Antibody side chains against reactive intermediate/imine deaminase

The target, reactive intermediate/imine deaminase, has the sequence: MITPVTTDKAPKAIGPYSQAARAENFLFISGQISIDPSTNELQLFSGNATEQAKLVLKNLGAILASEKLTPNHVVKTTIFLKSMNDFAAINDVYANFFGTHKPARATVEVARLPKDVAVEIEAIACYT

The starting binder is an antibody Fv, with these heavy and light variable domains: VH: QVQLQQSDAELVKPGASVKISCKASGYTFTGYYMHWAKQKPEQGLEWIGYIFPKNGDTKYNEKFKGKATLTADKSSSTAYMQLNSLTSEDSAVYFCKRDGFRHWGQGTTLTVSS VL: DIQMTQSPASLSVSVGETVTITCRASENIQFQIAWYQQKQGKSPQLLVYAASSLADGVPSRFSGSGSGTQYSLKINSLQSEDFGSYYCQHAFDLPYTFGGGTRLEIK

Predicted structure:
């Protein structure tokens, strides 16, 4: 059984997708970008990738919390970057979010991201 | 090895300005925010603000707007904090800190004395 | 602004005792909290980040815990080198405020 997940503590879905979907013992979290969930407005921070990443991870954290999960339940992340030049600083923001927990991870540079953001992160979490 | 070397202690008169430096080494200076904090002798730490050296963007604690001005020189890998219109309330140790939690400068003691 | 209320303000304890220092945030900070130790005349040194992650080189007698608005630093089996001041700081929203500090004195 596949169950959509929603919370008002993360950006609203504005298209044909869910904020996350639960299937079996896993939560599949849609790629997060730097949208402020209280206003549902995009926050580009003048193109500053690390400020965007902090808000992205805050949104990811809110979806986890709505399912009574923590960053320690995340098993996989994928980081999409507009520029690999931002990798070291994004990696530090990422490490501050996960602490010593180390999900499986991919990081790639892409031609373009939704709404021309500098970073997007998606995740898979496990309920046990 | 990440190092943040701050300028020497300053003794200045009320009404003057001072510019405290923080020279960074051991990492890509333009890739990380530089934060500043104030610590008075019997009071705790206060966050002042940050600068992103890549583009000069700053954010300030509202309490320090107009008091502190943050700048960075990419060619020398040095961040600066200027403090204006000094009073005895500005007497403190000031720290620079790289974004994150781990890397702090050694501190710069500022004494404002008539 | 998010207020960080740290307690106790000071504590006098003997070597070998266990100490717990707490920080209460005025809002949910989602584990975005660090704990520092500061020796007199020195800069703060990171002990714990992300609420419970022990920084490299920090002895295992230190531990962090908490969630939401309530966070703690615990020191088991205090050693004489543990005296000094302790601070929490959140990094959830600007401004990144500190707790008021705890002075730990060893008898």
């Amino acid at each position: 059984m596949i169950t959509p997940v929603t919370t008002d503590k993360a950006p609203k879905a504005i298209g044909p997708y869910s904020q996350a979907a639960r299937a079996e013992n896993f939560l599949f979290i849609s790629g997060q970008i730097s949208i402020d969930p209280s206003t549902n407005e995009l926050q580009l921070f003048s193109g500053n990738a690390t400020e965007q990443a902090k808000l992205v991870l805050k949104n990811l954290g809110a979806i986890l919390a709505s399912e009574k999960l923590t960053p320690n339940h995340v098993v996989k992340t994928t980081i999409f970057l507009k520029s690999m030049n931002d990798f070291a600083a994004i990696n530090d923001v990422y490490a501050n979010f996960f602490g010593t927990h180390k999900p499986a991870r991919a990081t790639v540079e892409v031609a373009r991201l939704p709404k021309d953001v500098a970073v997007e992160i998606e995740a898979i979490a496990c309920y046990t | 090895q990440v190092q943040l070397q701050q300028s020497d202690a300053e003794l200045v008169k009320p009404g003057a300005s001072v510019k405290i430096s923080c020279k960074a080494s051991g990492y890509t200076f333009t890739g990380y925010y530089m934060h500043w904090a104030k610590q008075k002798p019997e009071q705790g730490l206060e966050w002042i603000g940050y600068i992103f050296p890549k583009n000069g963007d700053t954010k300030y604690n509202e309490k320090f707007k107009g008091k502190a001005t943050l700048t960075a020189d990419k060619s020398s890998s040095t961040a600066y904090m200027q403090l204006n219109s000094l009073t005895s309330e500005d007497s403190a140790v000031y720290f620079c800190k790289r974004d994150g939690f781990r890397h702090w400068g050694q501190g710069t003691t500022l004494t404002v004395s008539s | 602004d998010i207020q960080m209320t740290q307690s106790p303000a000071s504590l006098s304890v003997s070597v070998g005792e266990t100490v717990t220092i707490t920080c209460r945030a005025s809002e949910n900070i989602q584990f975005q909290i660090a704990w520092y130790q500061q020796k007199q005349g020195k800069s703060p040194q990171l002990l714990v980040y992300a609420a419970s992650s022990l920084a490299d080189g920090v002895p295992s007698r230190f531990s962090g815990s908490g969630s939401g608005t309530q966070y703690s630093l615990k020191i088991n089996s205090l050693q004489s080198e543990d005296f000094g001041s302790y601070y929490c700081q959140h990094a959830f929203d600007l401004p990144y405020t500190f707790g008021g500090g705890t002075r730990l004195e060893i008898k």

Numbering runs sequentially along each chain. The site is largely helical, taking in target Glu51, Lys54, Lys58, Ala89, Asp92 and Asn96, with loop residues such as Asn48, Thr70 and Thr100 alongside. Every structure and every effect on binding described here comes from computation, not experiment. Each step makes one or more swaps in the incumbent, the best design so far, and is compared with it.

The first step, light F92I, gives a better predicted binder. Phe92 in CDR-L3 rests against target Lys58, and Ile92 does the same. Lysine has a hydrocarbon stem beneath its charged tip, and a compact branched side chain may fit that stem more comfortably than a ring. The contacts themselves show no difference. Ile92 is carried forward.

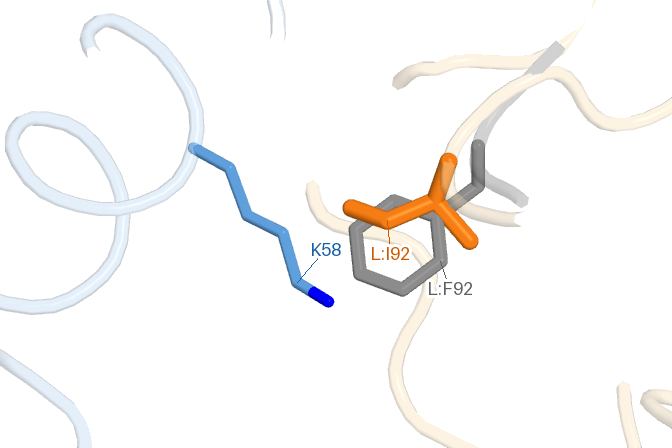
Light F92I beside target Lys58, with the old side chain gray, the new one orange and the target's residues blue. Dashes in these pictures mark polar contacts in a single prediction; the description keeps to bonds found in a majority of the models.

Next come heavy D99E and light D93S, and the result is a far poorer predicted binder, with no reliable placement on the target. In the incumbent, heavy Asp99 in CDR-H3 forms a salt bridge with target Lys54, and light Asp93 in CDR-L3 forms one with target Lys58. Serine gives up the charge. Glutamate keeps it but reaches farther, in a spot already near the target's acidic Glu51. Either swap could be responsible, and both are dropped.

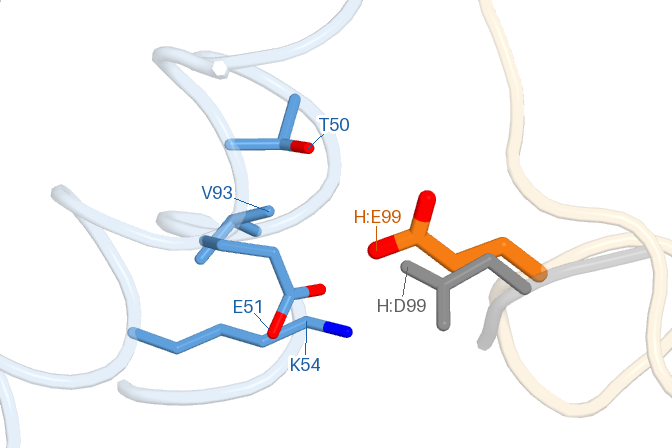
Heavy D99E laid onto the incumbent's pose, with target Thr50, Glu51, Lys54 and Val93.

Heavy G31N with heavy Y33L, both in CDR-H1, makes a far better predicted binder. Gly31 only grazes the target, whereas Asn31 hydrogen-bonds to the backbone of target Asn85. Leu33 gives up tyrosine's hydrogen bond and packing with target Asn48 but stays against target Glu51. Heavy Tyr50 now packs on and hydrogen-bonds to that glutamate, perhaps because the smaller leucine leaves it room, while heavy Tyr32 stops packing on target Asp92. The swaps share the credit, and the pair becomes the incumbent.

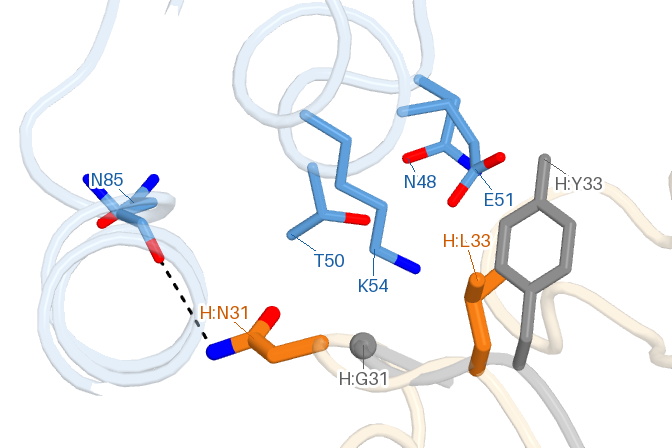
Heavy G31N and Y33L among target Asn48, Thr50, Glu51, Lys54 and Asn85.

With heavy D99G alone, the design is a far poorer predicted binder and has no dependable pose. Removing the side chain relieves the like-charge approach to target Glu51, but it also removes the salt bridge to target Lys54 and may loosen CDR-H3. Aspartate evidently gives more here than it costs, so it stays.

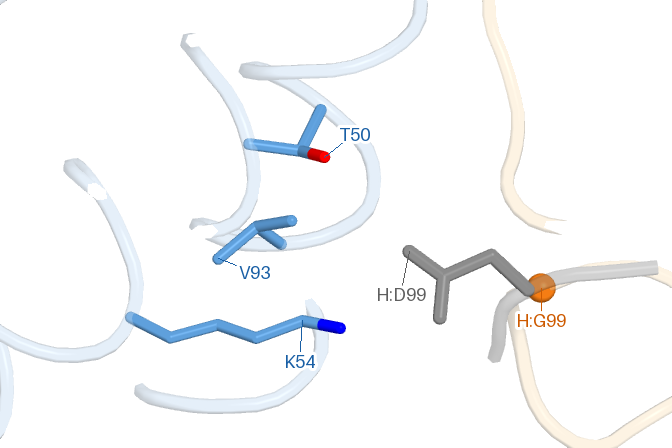
Heavy D99G laid onto the incumbent's pose, near target Thr50, Lys54 and Val93.

Light F31L leaves predicted binding about the same. In CDR-L1, leucine covers target Thr70 and Pro71 as phenylalanine does, suggesting that this patch does not need an aromatic ring. Elsewhere, light Gln32 gains contact with target Phe97 and light Ser53 gains a hydrogen bond to target Thr100, but heavy Tyr32 leaves target Ala89 and heavy Arg98 loses its salt bridge to target Asp92. These changes may cancel. The incumbent stands.

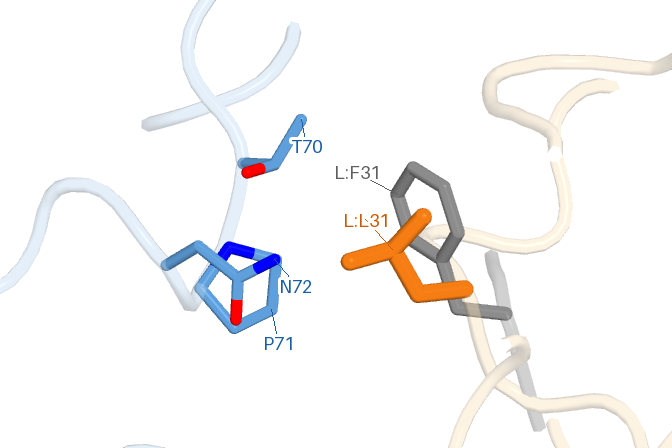
Light F31L next to target Thr70, Pro71 and Asn72.

Pairing heavy G100T with light F31Y yields a far poorer predicted binder. Heavy Gly100 in CDR-H3 only brushes target Asn96, while Thr100 hydrogen-bonds to it and packs on both it and target Asp92. Light Tyr31 keeps the packing on target Thr70 and Pro71, and light Tyr96 gains a hydrogen bond to target Glu51. These contacts do not explain the loss. Threonine might strain a loop shape that glycine allows, but neither swap is tested alone, and neither is kept.

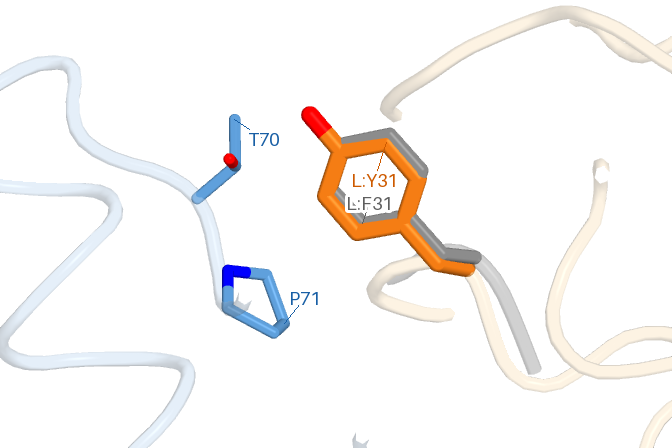
Light F31Y against target Thr70 and Pro71.

Light Q30R and light Q32W together produce a far poorer predicted binder, for which no convincing complex emerges. Both CDR-L1 glutamines make only faint contact, Gln30 with target Lys58, Gly61 and Ala62, and Gln32 with target Asn96 and Phe97. Arginine would bring positive charge toward a lysine, and tryptophan may be too bulky. A light touch need not mean spare room. The glutamines remain.

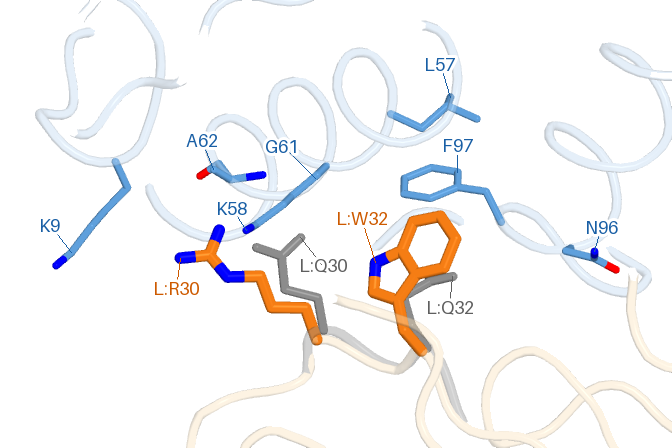
Light Q30R and Q32W laid onto the incumbent's pose, with target residues including Lys58, Gly61, Ala62, Asn96 and Phe97.

The step with heavy Y32E and heavy F52W is a poorer predicted binder. Tyr32 in CDR-H1 packs on target Ala89, while Glu32 loses that contact and sets a negative charge near target Asp92. In CDR-H2, Trp52 lies against target Asn48 just as Phe52 does, and light Gln30 picks up packing on target Ala62. Repulsion between the acids is a plausible cause, although the tryptophan cannot be cleared. The pair is set aside.

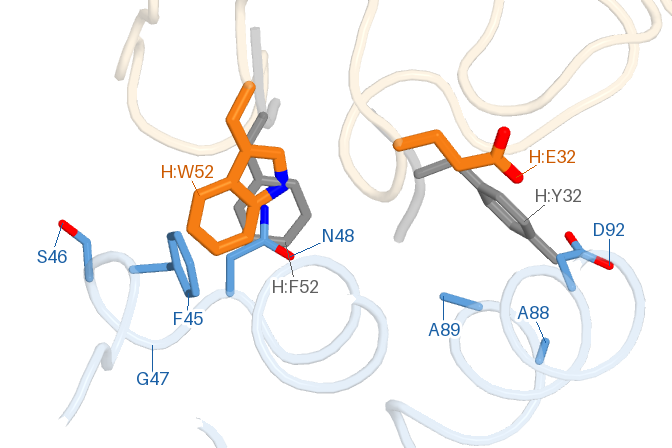
Heavy Y32E and F52W, with target residues including Asn48, Ala89 and Asp92.

A step combining light I92S and light L94I in CDR-L3 gives a far poorer predicted binder. Ser92 replaces packing on target Lys58 with a hydrogen bond to it. Ile94, like Leu94, scarcely reaches target Glu51, though light Tyr96 gains a hydrogen bond there. An exposed hydrogen bond competes with water and may be a poor trade for covering the lysine's stem. That reading fits the first step too, but Ile94 may contribute. Both swaps are discarded.

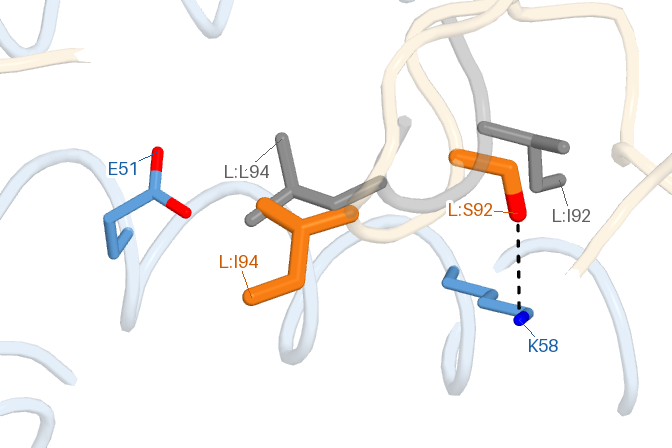
Light I92S and L94I beside target Glu51 and Lys58.

Heavy N31G plus light Y96G is about as good a predicted binder as the incumbent. Gly31 loses the hydrogen bond to the backbone of target Asn85, and Gly96 in CDR-L3 loses tyrosine's faint contact with target Glu51 and Lys54. The surroundings rearrange: heavy Leu33 moves from target Glu51 to Thr50, heavy Tyr50 hydrogen-bonds to target Asn48, and heavy Lys59 forms a salt bridge with target Glu51. Asn31 thus seems dispensable in this setting, possibly through compensation. The incumbent is retained.

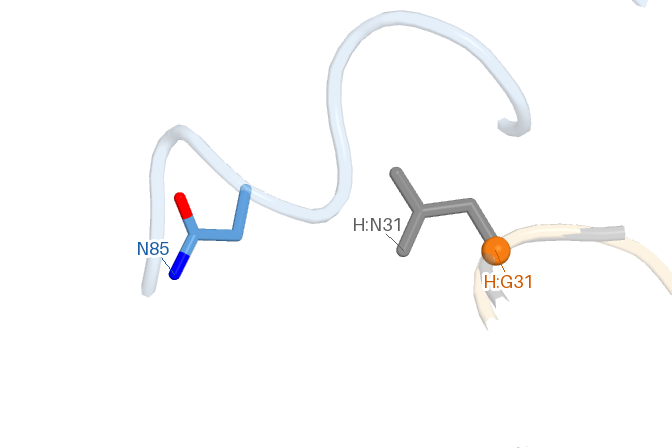
Heavy N31G near target Asn85.

Light Q32L on its own makes no real difference to predicted binding. Leucine skims target Asn96 and Phe97 as lightly as glutamine does, so its hydrophobic surface apparently finds little to bury. Light Tyr49 also stops packing on target Asn96. The swap is not adopted.

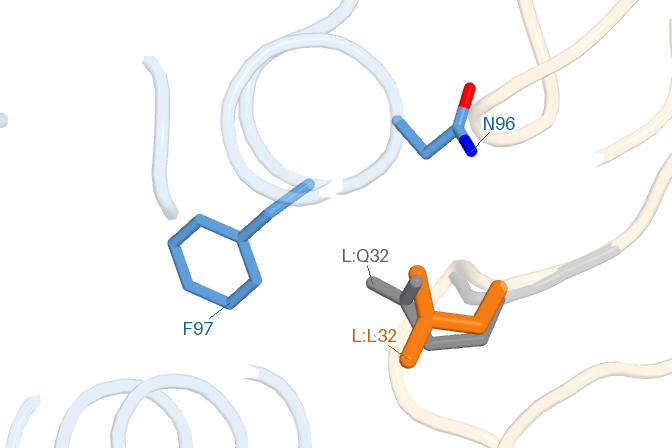
Light Q32L facing target Asn96 and Phe97.

When light Q32L is joined by light S53Y, the design is a far poorer predicted binder, without a trustworthy pose. Ser53 in CDR-L2 sits against target Gly99 and Thr100 and hydrogen-bonds to the backbone of the latter. Since Leu32 alone is tolerated, suspicion falls on Tyr53. Its ring probably cannot fit where a short hydroxyl side chain reaches the main chain. Neither swap goes forward.

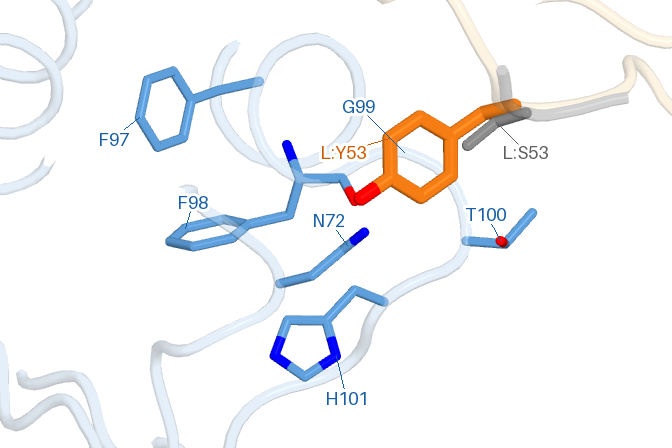
Light S53Y laid onto the incumbent's pose, with target residues including Phe97, Gly99, Thr100 and His101.

Heavy F52R with light Y96N turns out a far poorer predicted binder. Arg52 trades phenylalanine's packing on target Asn48 for a salt bridge with target Glu51, and light Asn96 makes no lasting contact. Heavy Asp57 also loses its hydrogen bond to target Ser46, and light Tyr49 its packing on target Asn96. Light Tyr96 has been replaced before without harm, albeit in another pairing, so losing the ring at heavy 52 is the likelier cause. The new salt bridge does not save the design, and the incumbent holds.

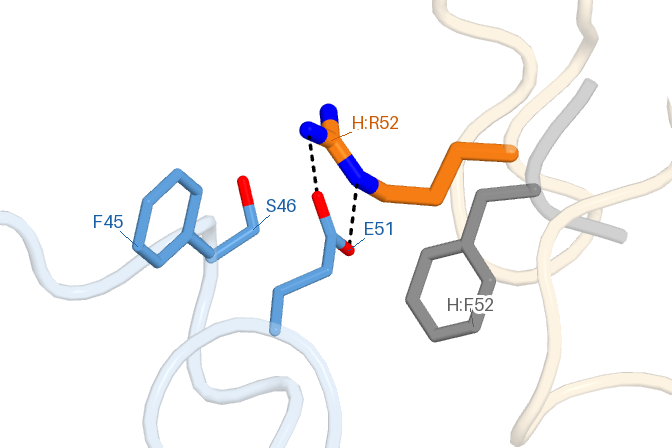
Heavy F52R, with the old binder laid onto the new pose, near target Phe45, Ser46 and Glu51.

The swaps heavy D99S and light Y49F give a far poorer predicted binder that cannot be placed with confidence. Serine cannot supply aspartate's salt bridge to target Lys54. Light Tyr49, a framework residue packed on target Asn96 and Gly99, loses only its hydroxyl. The glycine result makes position 99 the main suspect, though the hydroxyl's role remains unknown. Both original residues stay.

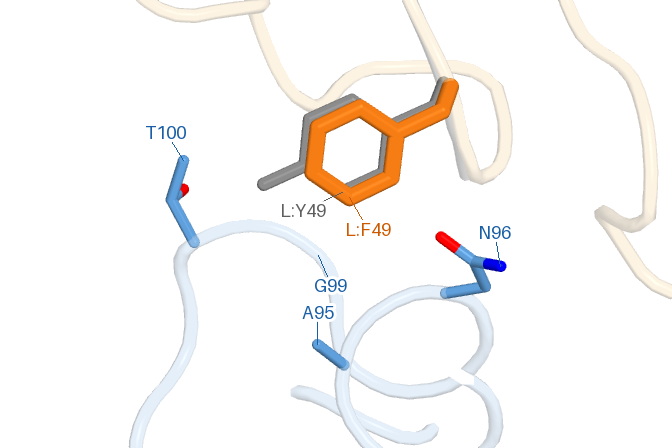
Light Y49F laid onto the incumbent's pose, beside target Ala95, Asn96, Gly99 and Thr100.

Heavy L33E together with heavy Y50R is a better predicted binder. Glu33 still packs on target Glu51 and adds a hydrogen bond to target Asn48 and a salt bridge to target Lys54. In CDR-H2, Arg50 replaces tyrosine's packing and hydrogen bond on target Glu51 with a salt bridge. Glu33 lies near that same acid, but the arginine plausibly offsets the repulsion. Heavy Asp99 is no longer close to target Glu51, and heavy Asp57 loses its bond to target Ser46. The swaps may work as a unit, and both enter the incumbent.

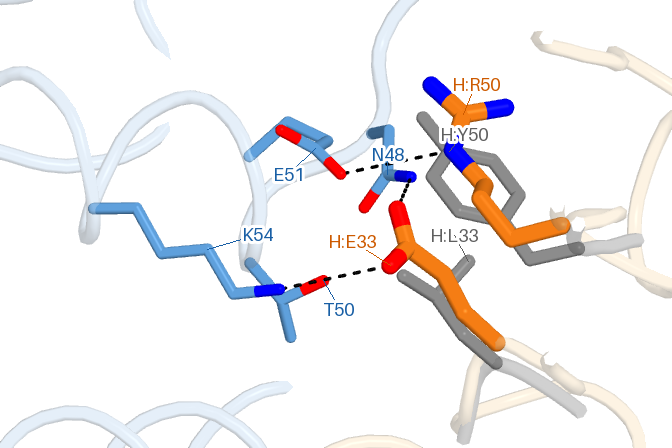
Heavy L33E and Y50R among target Asn48, Thr50, Glu51 and Lys54.

Light F31L, made in this new background, is neither a better nor a poorer predicted binder. Leucine again takes over the packing on target Thr70 and Pro71. Light Gln30 and Gln32 gain hydrogen bonds to the target's backbone, and heavy Tyr32 gains one to target Asp92, while heavy Arg98 again loses its salt bridge there. Phe31 is kept.

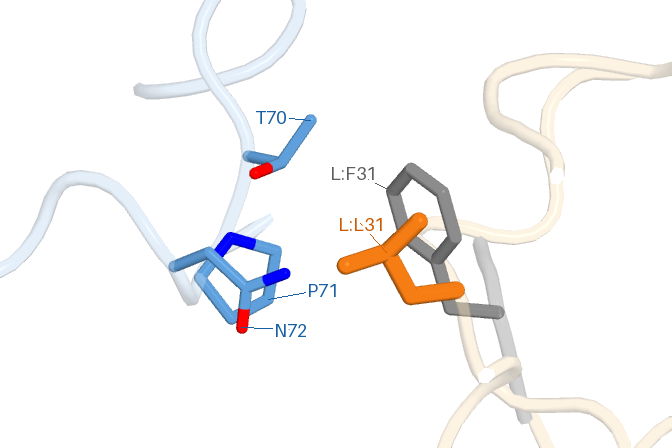
Light F31L in the updated incumbent, next to target Thr70, Pro71 and Asn72.

The best design overall carries heavy G31N, Y33E and Y50R with light F92I. It is a far better predicted binder than the start, with a confidently modelled interface.

Its sequences are: VH: QVQLQQSDAELVKPGASVKISCKASGYTFTNYEMHWAKQKPEQGLEWIGRIFPKNGDTKYNEKFKGKATLTADKSSSTAYMQLNSLTSEDSAVYFCKRDGFRHWGQGTTLTVSS VL: DIQMTQSPASLSVSVGETVTITCRASENIQFQIAWYQQKQGKSPQLLVYAASSLADGVPSRFSGSGSGTQYSLKINSLQSEDFGSYYCQHAIDLPYTFGGGTRLEIK

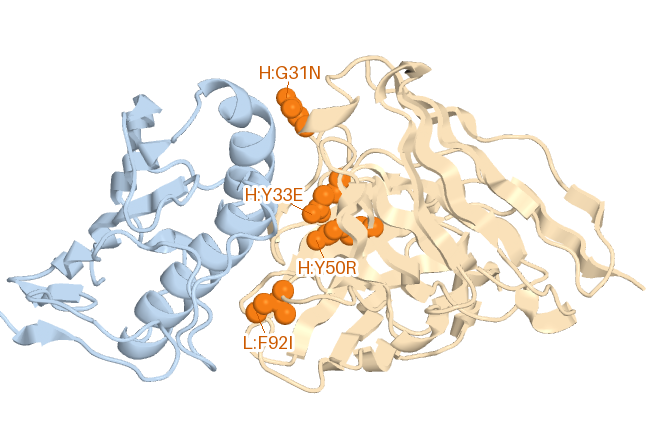
The final complex, with the target pale blue, the binder pale orange and the side chains that differ from the start as orange spheres.

For this target, the predictions favor matched charges along the helices. Target Lys54 is met by heavy Asp99, the most clearly supported requirement, and by heavy Glu33. Target Glu51 pairs with heavy Arg50 and target Asp92 with heavy Arg98, although that last bridge can lapse at little apparent cost. Target Lys58 takes an acid at light 93 and a compact hydrophobic side chain at light 92.

Around these charges, the predictions favor keeping rings at heavy 32, 52 and 101 and light 49, phenylalanine or leucine at light 31, and a small serine at light 53 against the target's backbone. They argue against replacing heavy Asp99 and against bulk at light 53. On the weaker evidence of paired swaps, they also discourage enlarging heavy Gly100 or light Gln30 and Gln32, placing an acid beside target Asp92, and giving up packing at heavy 52 or light 92 for a polar contact.